Client: A tryptophan sits among helical leucines and histidines at this site on a tRNA-ribosyltransferase family protein from uncultured Fibrobacter sp.

The target is: MKTPPPPTLQCRGVGTPWNLPELIKRGVDMFDCILPAKNAQDGLVYTSRGVLRYKNAKFADDNRPLDPECDCHCCRNYTRAYVRHLFKTKEPLGWTLSTLHNLHFYLHLMQQARDHIEAGDFEDWSDKIIPQLQQEAE

My starting antibody Fv is: VH: EVQLVESGGGLVQPGGSLRLSCAASGFTFRSYFMTWVRQAPGKGLEWVSVIFFSGSANYADSVKGRFTISRHNSKNTLFLQMNSLRAEDTAVYYCARMTLELAMDVWGQGTTVTVSS VL: DIQMTQSPSSLSASVGDRVTITCRASQSVLPFLNWYQQKPGKAPKLLIFAGMLLHTGAPSRFSGSGSGTDFTLTISSLQPEDFATYYCQQGDIKLGLTFGQGTKLEIK

The predicted pose of the binder on its target:
């Protein structure tokens, strides 16, 4: 069985979740985390069910976590409605929680990619997860 | 309860080697990054190394090429192989559990390494 | 490399005082700025993570604030058990982890 090639490539500025599985397969091991933090500041988080624009009015009374499948501090303790409220009132905690979630999500996704490469089912997993990451979460 | 217990410290001559161990209990070891942090006598904390879930690792420049971090997930054990030891490696070495938010939320009590002629 | 500079290096204060310790990064850091307390002969303990979030079991008199390059740890009413050394720490898996040099808080 061929091992993954050693890390020989670093990509800057490209770090959307649906690009990460292929970059990990190609041996890229770590990225600048500016994009996920910047998107969180702008009211955009990534979830296992796709992109969530949490400042949208439809989330004003949504008591679910940002991602019900996520185990980050934000998803364990806070709701979409609450994070949205913090963002709208410009409370620093809102940015802290959304940024924490996005970075946790990225690190977790990178670990999943490594696990599936090791297990030998990476292509099947990647084909399934990429469309889920690209959709808009409800 | 969550515990980390370091061992393997001791007195060693410059150029020598030591292997530190950290026994983990009370949590799902394979689900955390693990770190080594050291503290020279009377000095501040200095990060040494981090190991990720899969066994890939990163090192402080001061130890790169001389130290190797490793883990046995099935035995809940973290290791630090220290080669080509220098006097400036003299410190208390702490094992720490790291969250995905890059905080060290659980620390061991440390093991002392003294590098001296 | 990201350098972390704490101010002050040491200070003396009385029980009941409000104490502020600052940490400055040489470049903007993500909210992976953490604060630790260390007492003599003991391992460090996490107090604050992600700049402002109180770690479970840490006393509520501790709070964190700041963003970008400038971060602050505040103790609202100093207690006898708070005399210790405090460290800030940034985390970047690619660049490595860096601690500030520490701030020793002593009884006046």
């Amino acid at each position: 069985m061929k091992t993954p090639p050693p890390p020989t490539l670093q990509c800057r500025g490209v770090g959307t979740p649906w690009n990460l599985p292929e970059l990990i397969k190609r041996g890229v091991d770590m990225f600048d985390c500016i994009l996920p933090a910047k998107n969180a500041q702008d009211g955009l988080v990534y979830t296992s069910r796709g992109v969530l624009r949490y400042k949208n009015a439809k989330f004003a009374d949504d008591n679910r976590p940002l991602d019900p499948e996520c185990d980050c501090h934000c998803c364990r303790n806070y709701t979409r409605a609450y994070v949205r409220h913090l963002f709208k009132t410009k409370e620093p905690l809102g940015w802290t929680l959304s940024t924490l979630h996005n970075l946790h999500f990225y690190l977790h996704l990178m670990q999943q990619a490594r696990d599936h490469i090791e297990a030998g089912d990476f292509e099947d997993w990647s084909d399934k997860i990429i469309p889920q990451l690209q959709q808009e979460a409800e | 309860e969550v515990q980390l217990v370091e061992s393997g410290g001791g007195l060693v001559q410059p150029g020598g080697s030591l292997r530190l161990s950290c026994a983990a209990s009370g949590f799902t070891f394979r689900s955390y990054f693990m770190t080594w942090v050291r503290q020279a006598p009377g000095k501040g904390l200095e990060w040494v190394s981090v190991i990720f879930f899969s066994g890939s690792a990163n090192y402080a420049d001061s130890v790169k090429g001389r130290f190797t971090i490793s883990r046995h997930n099935s035995k809940n054990t973290l290791f630090l192989q220290m080669n080509s030891l220098r006097a400036e490696d003299t410190a208390v070495y702490y094992c720490a559990r790291m969250t995905l938010e890059l905080a060290m939320d659980v620390w061991g009590q440390g093991t002392t390494v003294t590098v001296s002629s | 490399d990201i350098q972390m500079t704490q101010s002050p290096s040491s200070l003396s204060a009385s029980v009941g005082d409000r104490v502020t310790i600052t940490c400055r990064a040489s470049q903007s850091v993500l909210p992976f700025l953490n604060w630790y307390q260390q007492k003599p002969g003991k391992a460090p303990k996490l107090l604050i993570f992600a700049g402002m979030l109180l770690h479970t079991g840490a006393p509520s008199r501790f709070s964190g604030s700041g963003s970008g390059t400038d971060f602050t740890l505040t103790i609202s009413s100093l207690q006898p058990e708070d005399f210790a050394t405090y460290y800030c720490q940034q985390g970047d898996i690619k660049l490595g982890l860096t601690f500030g040099q520490g701030t020793k808080l002593e009884i006046k």

Consultant: All structures and binding effects here are model predictions, with no assay behind them. H: and L: mark the heavy and light chains, each numbered sequentially; unprefixed positions are the target's.

Client: What about H:Leu100 to Trp, L:Met52 to Thr and L:Ile93 to Arg?

Consultant: Predicted binding weakens greatly. The original residues touch His104, Leu93 and Met30 respectively, and the mutant cannot be placed reliably. Bulk or charge may disrupt that packing.

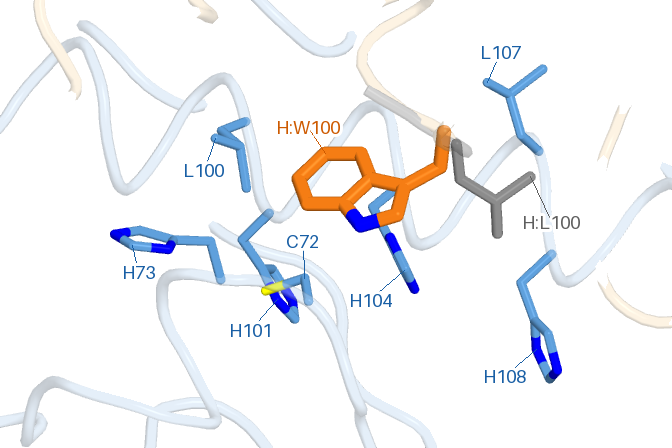
H:Leu100 to Trp overlaid on the earlier pose, with the old side chain gray, the new orange, and target residues including His104 and Leu107 blue. Dashes in these pictures mark polar contacts in a single prediction; the text follows the consensus of the predictions, so the two can differ.

Client: H:Phe53 to Arg, L:Phe49 to Ile and L:Met52 to Val?

Consultant: A much poorer predicted binder. It gives up the rings lying against Gln111 and His73, and no dependable arrangement emerges.

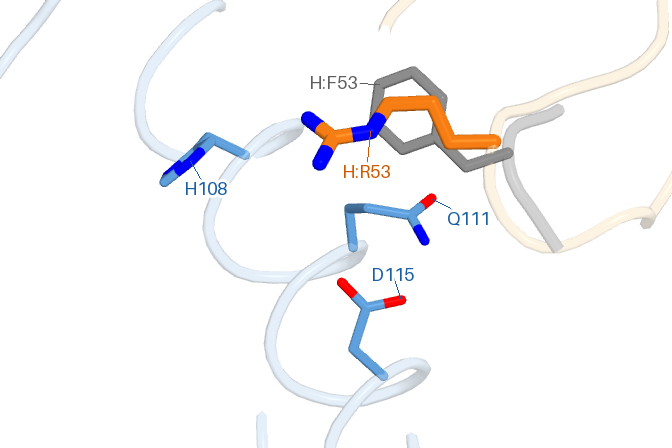
H:Phe53 to Arg on the earlier pose, near Gln111.

Client: H:Ser54 to Phe, H:Leu100 to Ile and L:Leu53 to Glu?

Consultant: Expected binding falls sharply. Placement is uncertain, but a carboxylate may suit Leu97 poorly where L:Leu53 offers hydrophobic contact.

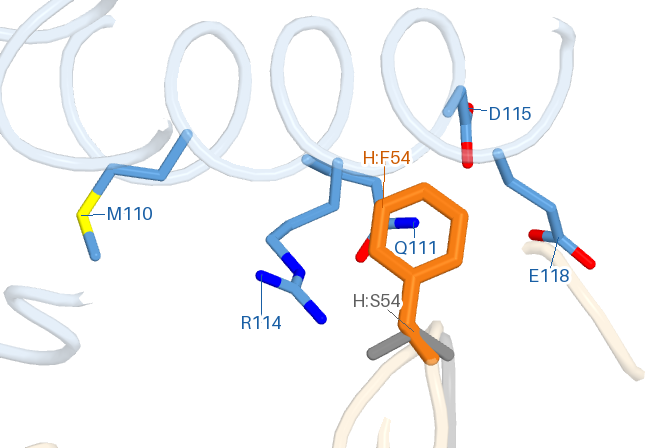
H:Ser54 to Phe on the earlier pose, near Arg114.

Client: H:Phe53 to Arg, L:Leu30 to Pro and L:Leu53 to Phe?

Consultant: These are predicted to weaken binding greatly. They replace side chains meeting Gln111, His73 and Leu97, but without a trustworthy structure the cause is unclear.

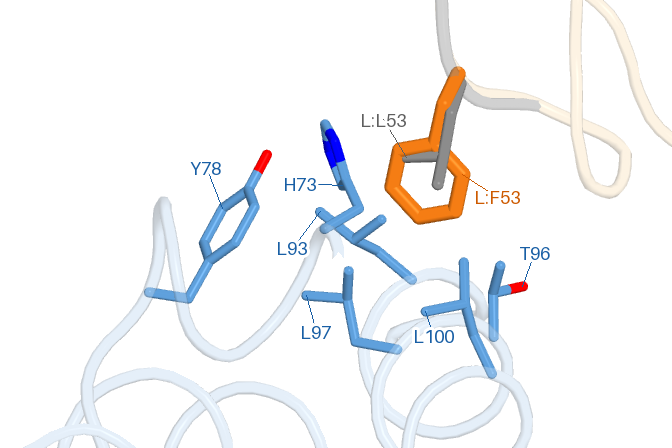
L:Leu53 to Phe on the earlier pose, near His73 and Leu97.

Client: L:Phe32 to Leu, L:Phe49 to Thr and L:Leu53 to Thr?

Consultant: Far weaker predicted binding, with no settled placement. All three side chains shrink, plausibly leaving Leu103, His73 and Leu97 less covered.

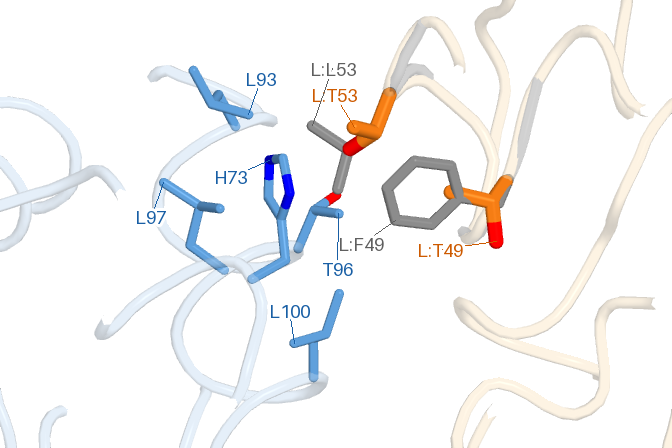
L:Leu53 to Thr and L:Phe49 to Thr on the earlier pose, near His73.

Client: L:Ala50 to Gln and L:Leu53 to Tyr?

Consultant: Another much poorer predicted binder, its position unresolved. L:Ala50 already grazes Thr96 and Leu100, so glutamine may lack room.

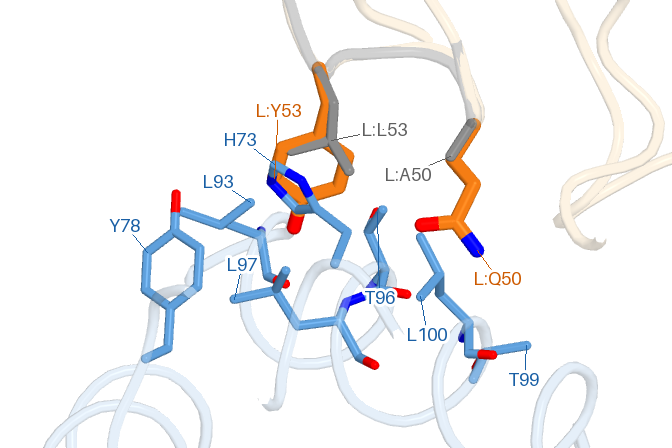
L:Leu53 to Tyr and L:Ala50 to Gln on the earlier pose, near Thr96 and Leu97.

Client: H:Phe53 to Tyr, H:Leu100 to Ser and L:Pro31 to Ser?

Consultant: Predicted binding is essentially unchanged, so the start remains the working design. H:Ser100 loses Leu107 but hydrogen-bonds to His104, H:Tyr53 picks up Leu107, and L:Ser31 releases Thr99. Gains and losses may cancel.

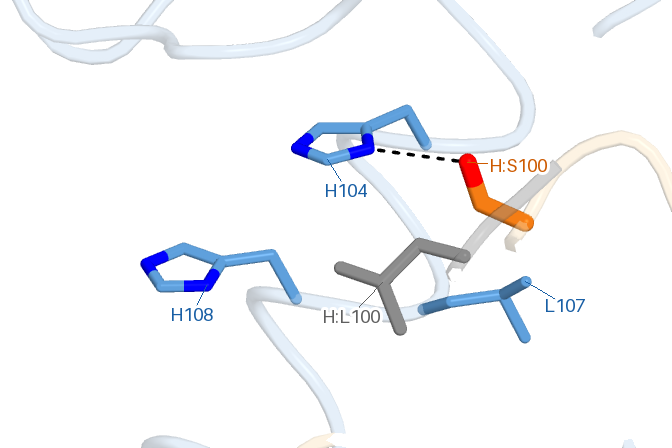
H:Leu100 to Ser beside His104 and Leu107.

Client: H:Phe53 to Met, H:Glu101 to Asp and L:Leu30 to Ser?

Consultant: Modelled binding weakens greatly, leaving no credible pose. H:Glu101 hydrogen-bonds to His104; aspartate keeps the charge but may not reach.

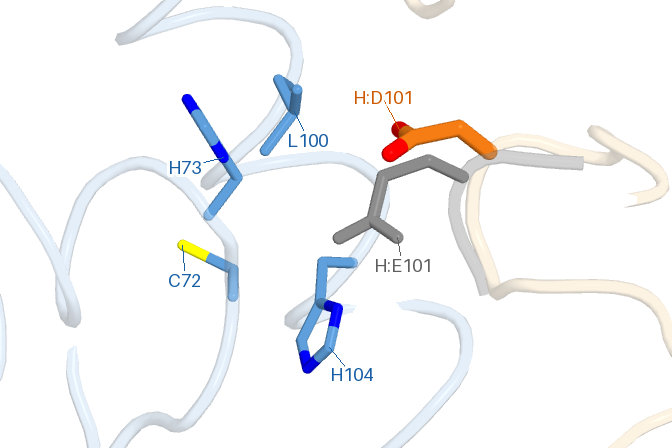
H:Glu101 to Asp on the earlier pose, near Leu100 and His104.

Client: H:Ser54 to Phe and L:Leu30 to Phe?

Consultant: The pair is predicted to strengthen binding greatly, and this becomes the working design. Two glancing contacts give way to packing: H:Phe54 against Arg114, a residue suited to aromatic partners, and L:Phe30 against Trp95 and Thr96. The antibody shifts, so L:Ile93 leaves Met30 and Leu107, while H:Leu102 meets Leu103. New hydrogen bonds join H:Glu101 to the His73 backbone and the H:Ser31 backbone to Gln111. H:Phe54 also appears in an earlier, poorer mutant, so accompanying changes matter.

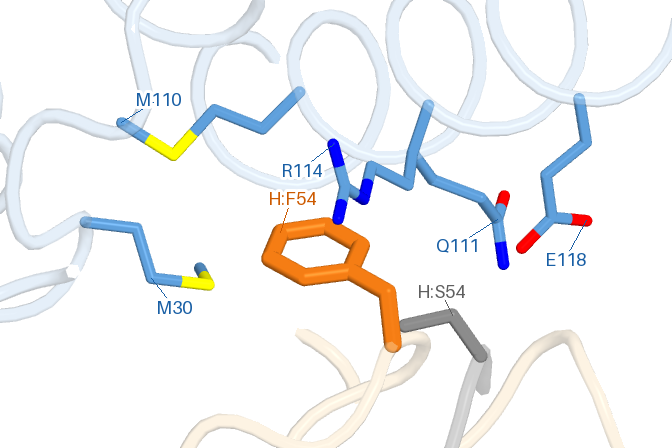
H:Ser54 to Phe beside Met110 and Arg114.

Client: H:Ala103 to Ser, L:Phe30 to Ile and L:Pro31 to Ile?

Consultant: A better predicted binder, and all three carry forward. L:Ile30 keeps Trp95 and trades Thr96 for Cys33, Ile34 and Ala37. L:Ile31 adds Trp95, Thr96 and Leu100 to proline's contact with Thr99. Branched hydrocarbons seem to fit this largely nonpolar patch; H:Ser103 makes no lasting contact.

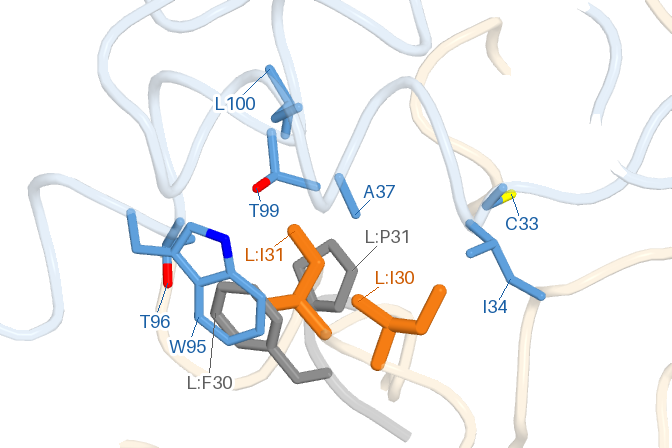
L:Phe30 to Ile and L:Pro31 to Ile beside Ile34, Trp95 and Thr99.

Client: H:Leu100 to Asn and H:Glu101 to Gln?

Consultant: Predicted binding drops steeply. H:Asn100 hydrogen-bonds to His104 but loses His108 and Gln111. H:Gln101 loses the His73 backbone bond and merely brushes Leu100 and His104. Given the earlier tolerance of H:Ser100, losing glutamate may matter more.

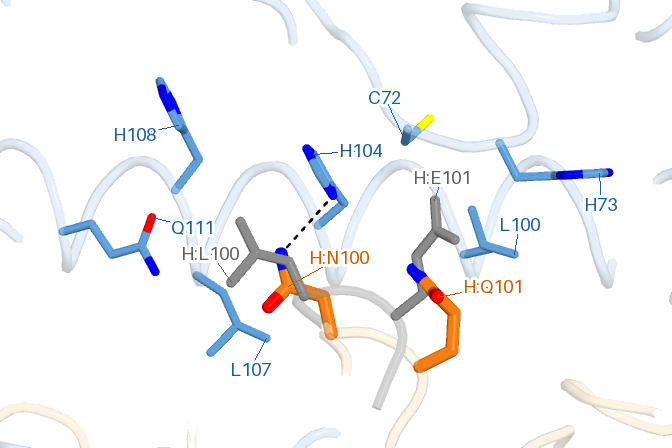
H:Leu100 to Asn and H:Glu101 to Gln beside His73 and His104.

Client: H:Phe54 to Tyr, L:Ile30 to Val and L:Leu53 to Pro?

Consultant: A far poorer predicted binder. Tyrosine keeps most of phenylalanine's contacts, but valine withdraws from Cys33, Ile34 and Trp95, and proline loses Leu97. Thinner light-chain packing is the likelier cause.

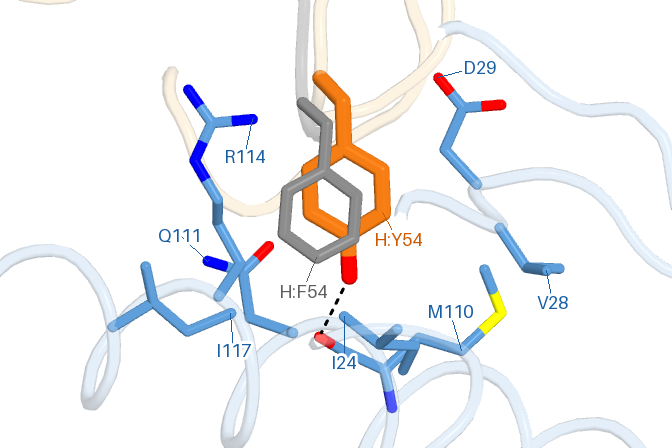
H:Phe54 to Tyr beside Ile24, Asp29 and Arg114.

Client: L:Ile30 to Pro and L:Phe49 to Thr?

Consultant: Binding is expected to weaken greatly. Proline abandons the patch around Ile34 and Trp95, and threonine loses His73 and Leu100. H:Glu101 also loses its His73 bond, suggesting the loosening spreads across chains.

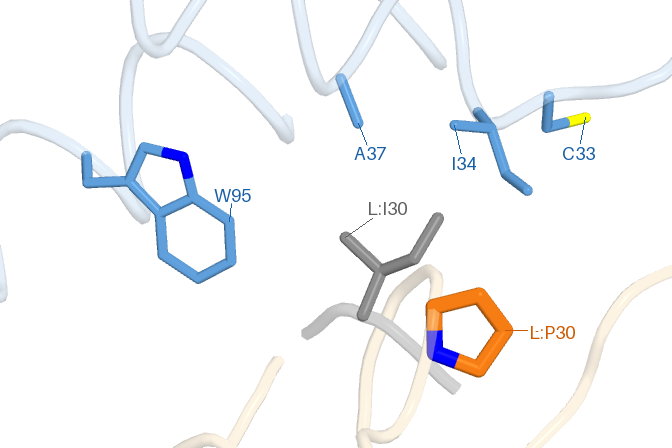
L:Ile30 to Pro beside Cys33, Ile34 and Trp95.

Client: H:Ser31 to Glu, H:Phe54 to Leu and L:Phe49 to Tyr?

Consultant: This mutant is a poorer predicted binder. H:Glu31 loses the backbone bond to Gln111. H:Leu54 exchanges Ile24 and Ile117 for a backbone bond to Asp29, and L:Tyr49 swaps packing against His73 for a hydrogen bond. The new bonds apparently fail to repay the losses.

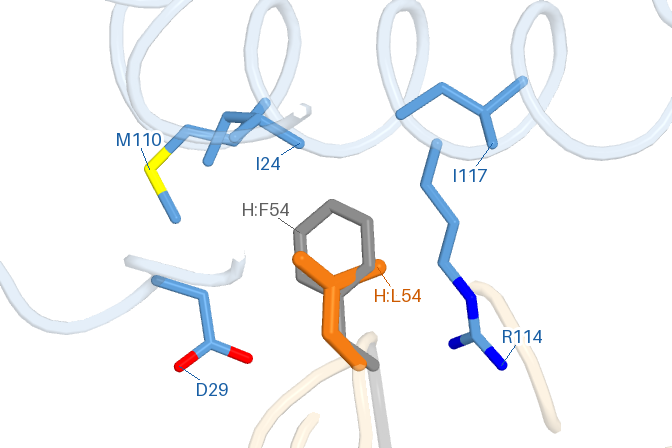
H:Phe54 to Leu beside Ile24, Asp29 and Arg114.

Client: H:Phe54 to Leu, L:Gly91 to Ser and L:Leu97 to Ala?

Consultant: Together they are predicted to strengthen binding, and they join the working design. H:Leu54 again gives up Ile24 and Ile117 and bonds to Asp29, now also touching Gly27. Neither light-chain position steadily touches the target before or after, so contacts explain the gain only partly.

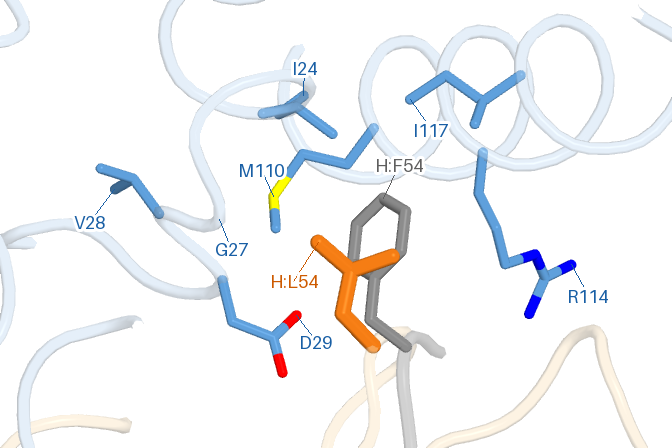
H:Phe54 to Leu beside Gly27, Asp29 and Arg114.

Client: H:Leu102 to Met and L:Leu53 to Phe?

Consultant: Predicted binding weakens. Phenylalanine adds Leu93 and Leu100, but methionine loses Leu103 and L:Ile30 slips off Ile34. Wider contact in one spot need not improve the whole fit.

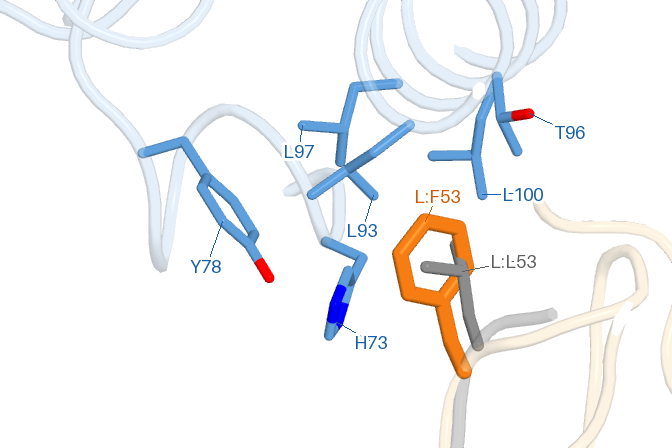
L:Leu53 to Phe beside His73, Leu93 and Leu97.

Client: H:Arg30 to Lys, H:Phe53 to Arg and H:Leu102 to His?

Consultant: A much poorer predicted binder. Lysine, despite its charge, loses arginine's salt bridges to Asp115 and Glu118. H:Arg53 bonds to the Leu107 backbone but gives up Met110 and Gln111 and brings positive charge near Arg114. H:His102 loses Leu107.

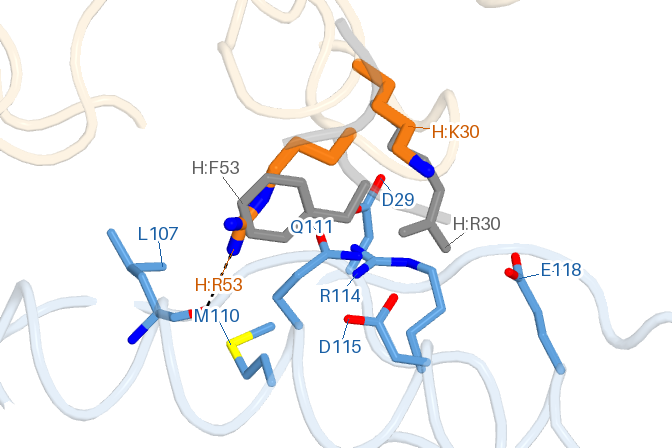
H:Phe53 to Arg and H:Arg30 to Lys beside Arg114, Asp115 and Glu118.

Client: Which design comes out best?

Consultant: The one carrying H:Leu54, H:Ser103, L:Ile30, L:Ile31, L:Ser91 and L:Ala97. It is a far better predicted binder than the start, with a confidently modelled interface.

Its sequence is: VH: EVQLVESGGGLVQPGGSLRLSCAASGFTFRSYFMTWVRQAPGKGLEWVSVIFFLGSANYADSVKGRFTISRHNSKNTLFLQMNSLRAEDTAVYYCARMTLELSMDVWGQGTTVTVSS VL: DIQMTQSPSSLSASVGDRVTITCRASQSVIIFLNWYQQKPGKAPKLLIFAGMLLHTGAPSRFSGSGSGTDFTLTISSLQPEDFATYYCQQSDIKLGATFGQGTKLEIK

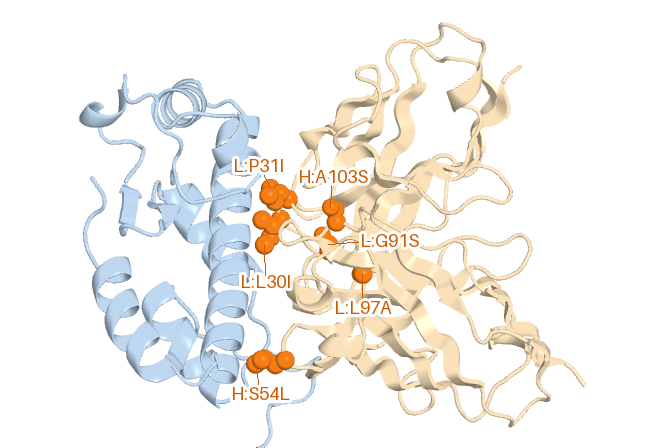
The final complex, target pale blue and binder pale orange, with side chains differing from the start as orange spheres.

Client: So what does this target want?

Consultant: The predictions favor hydrophobic side chains along its helices: isoleucines at L:30 and L:31 around Trp95, leucines at H:100 and H:102 around Leu107, L:Phe32 on Leu103, L:Phe49 and L:Leu53 by His73, and an aromatic ring at H:53 against Gln111. At H:54, leucine or phenylalanine can cover Arg114.

They also favor well-placed polar anchors: H:Glu101 at the His73 backbone, H:Arg30 at Asp115 and Glu118, the H:54 to H:56 backbone at Asp29, and L:Lys94 at Asp32.

They disfavor arginine at H:53, proline or valine at L:30, and replacing L:Phe49, L:Leu53 or H:Glu101, even conservatively. Every mutant combines changes, so each single-position preference remains an inference.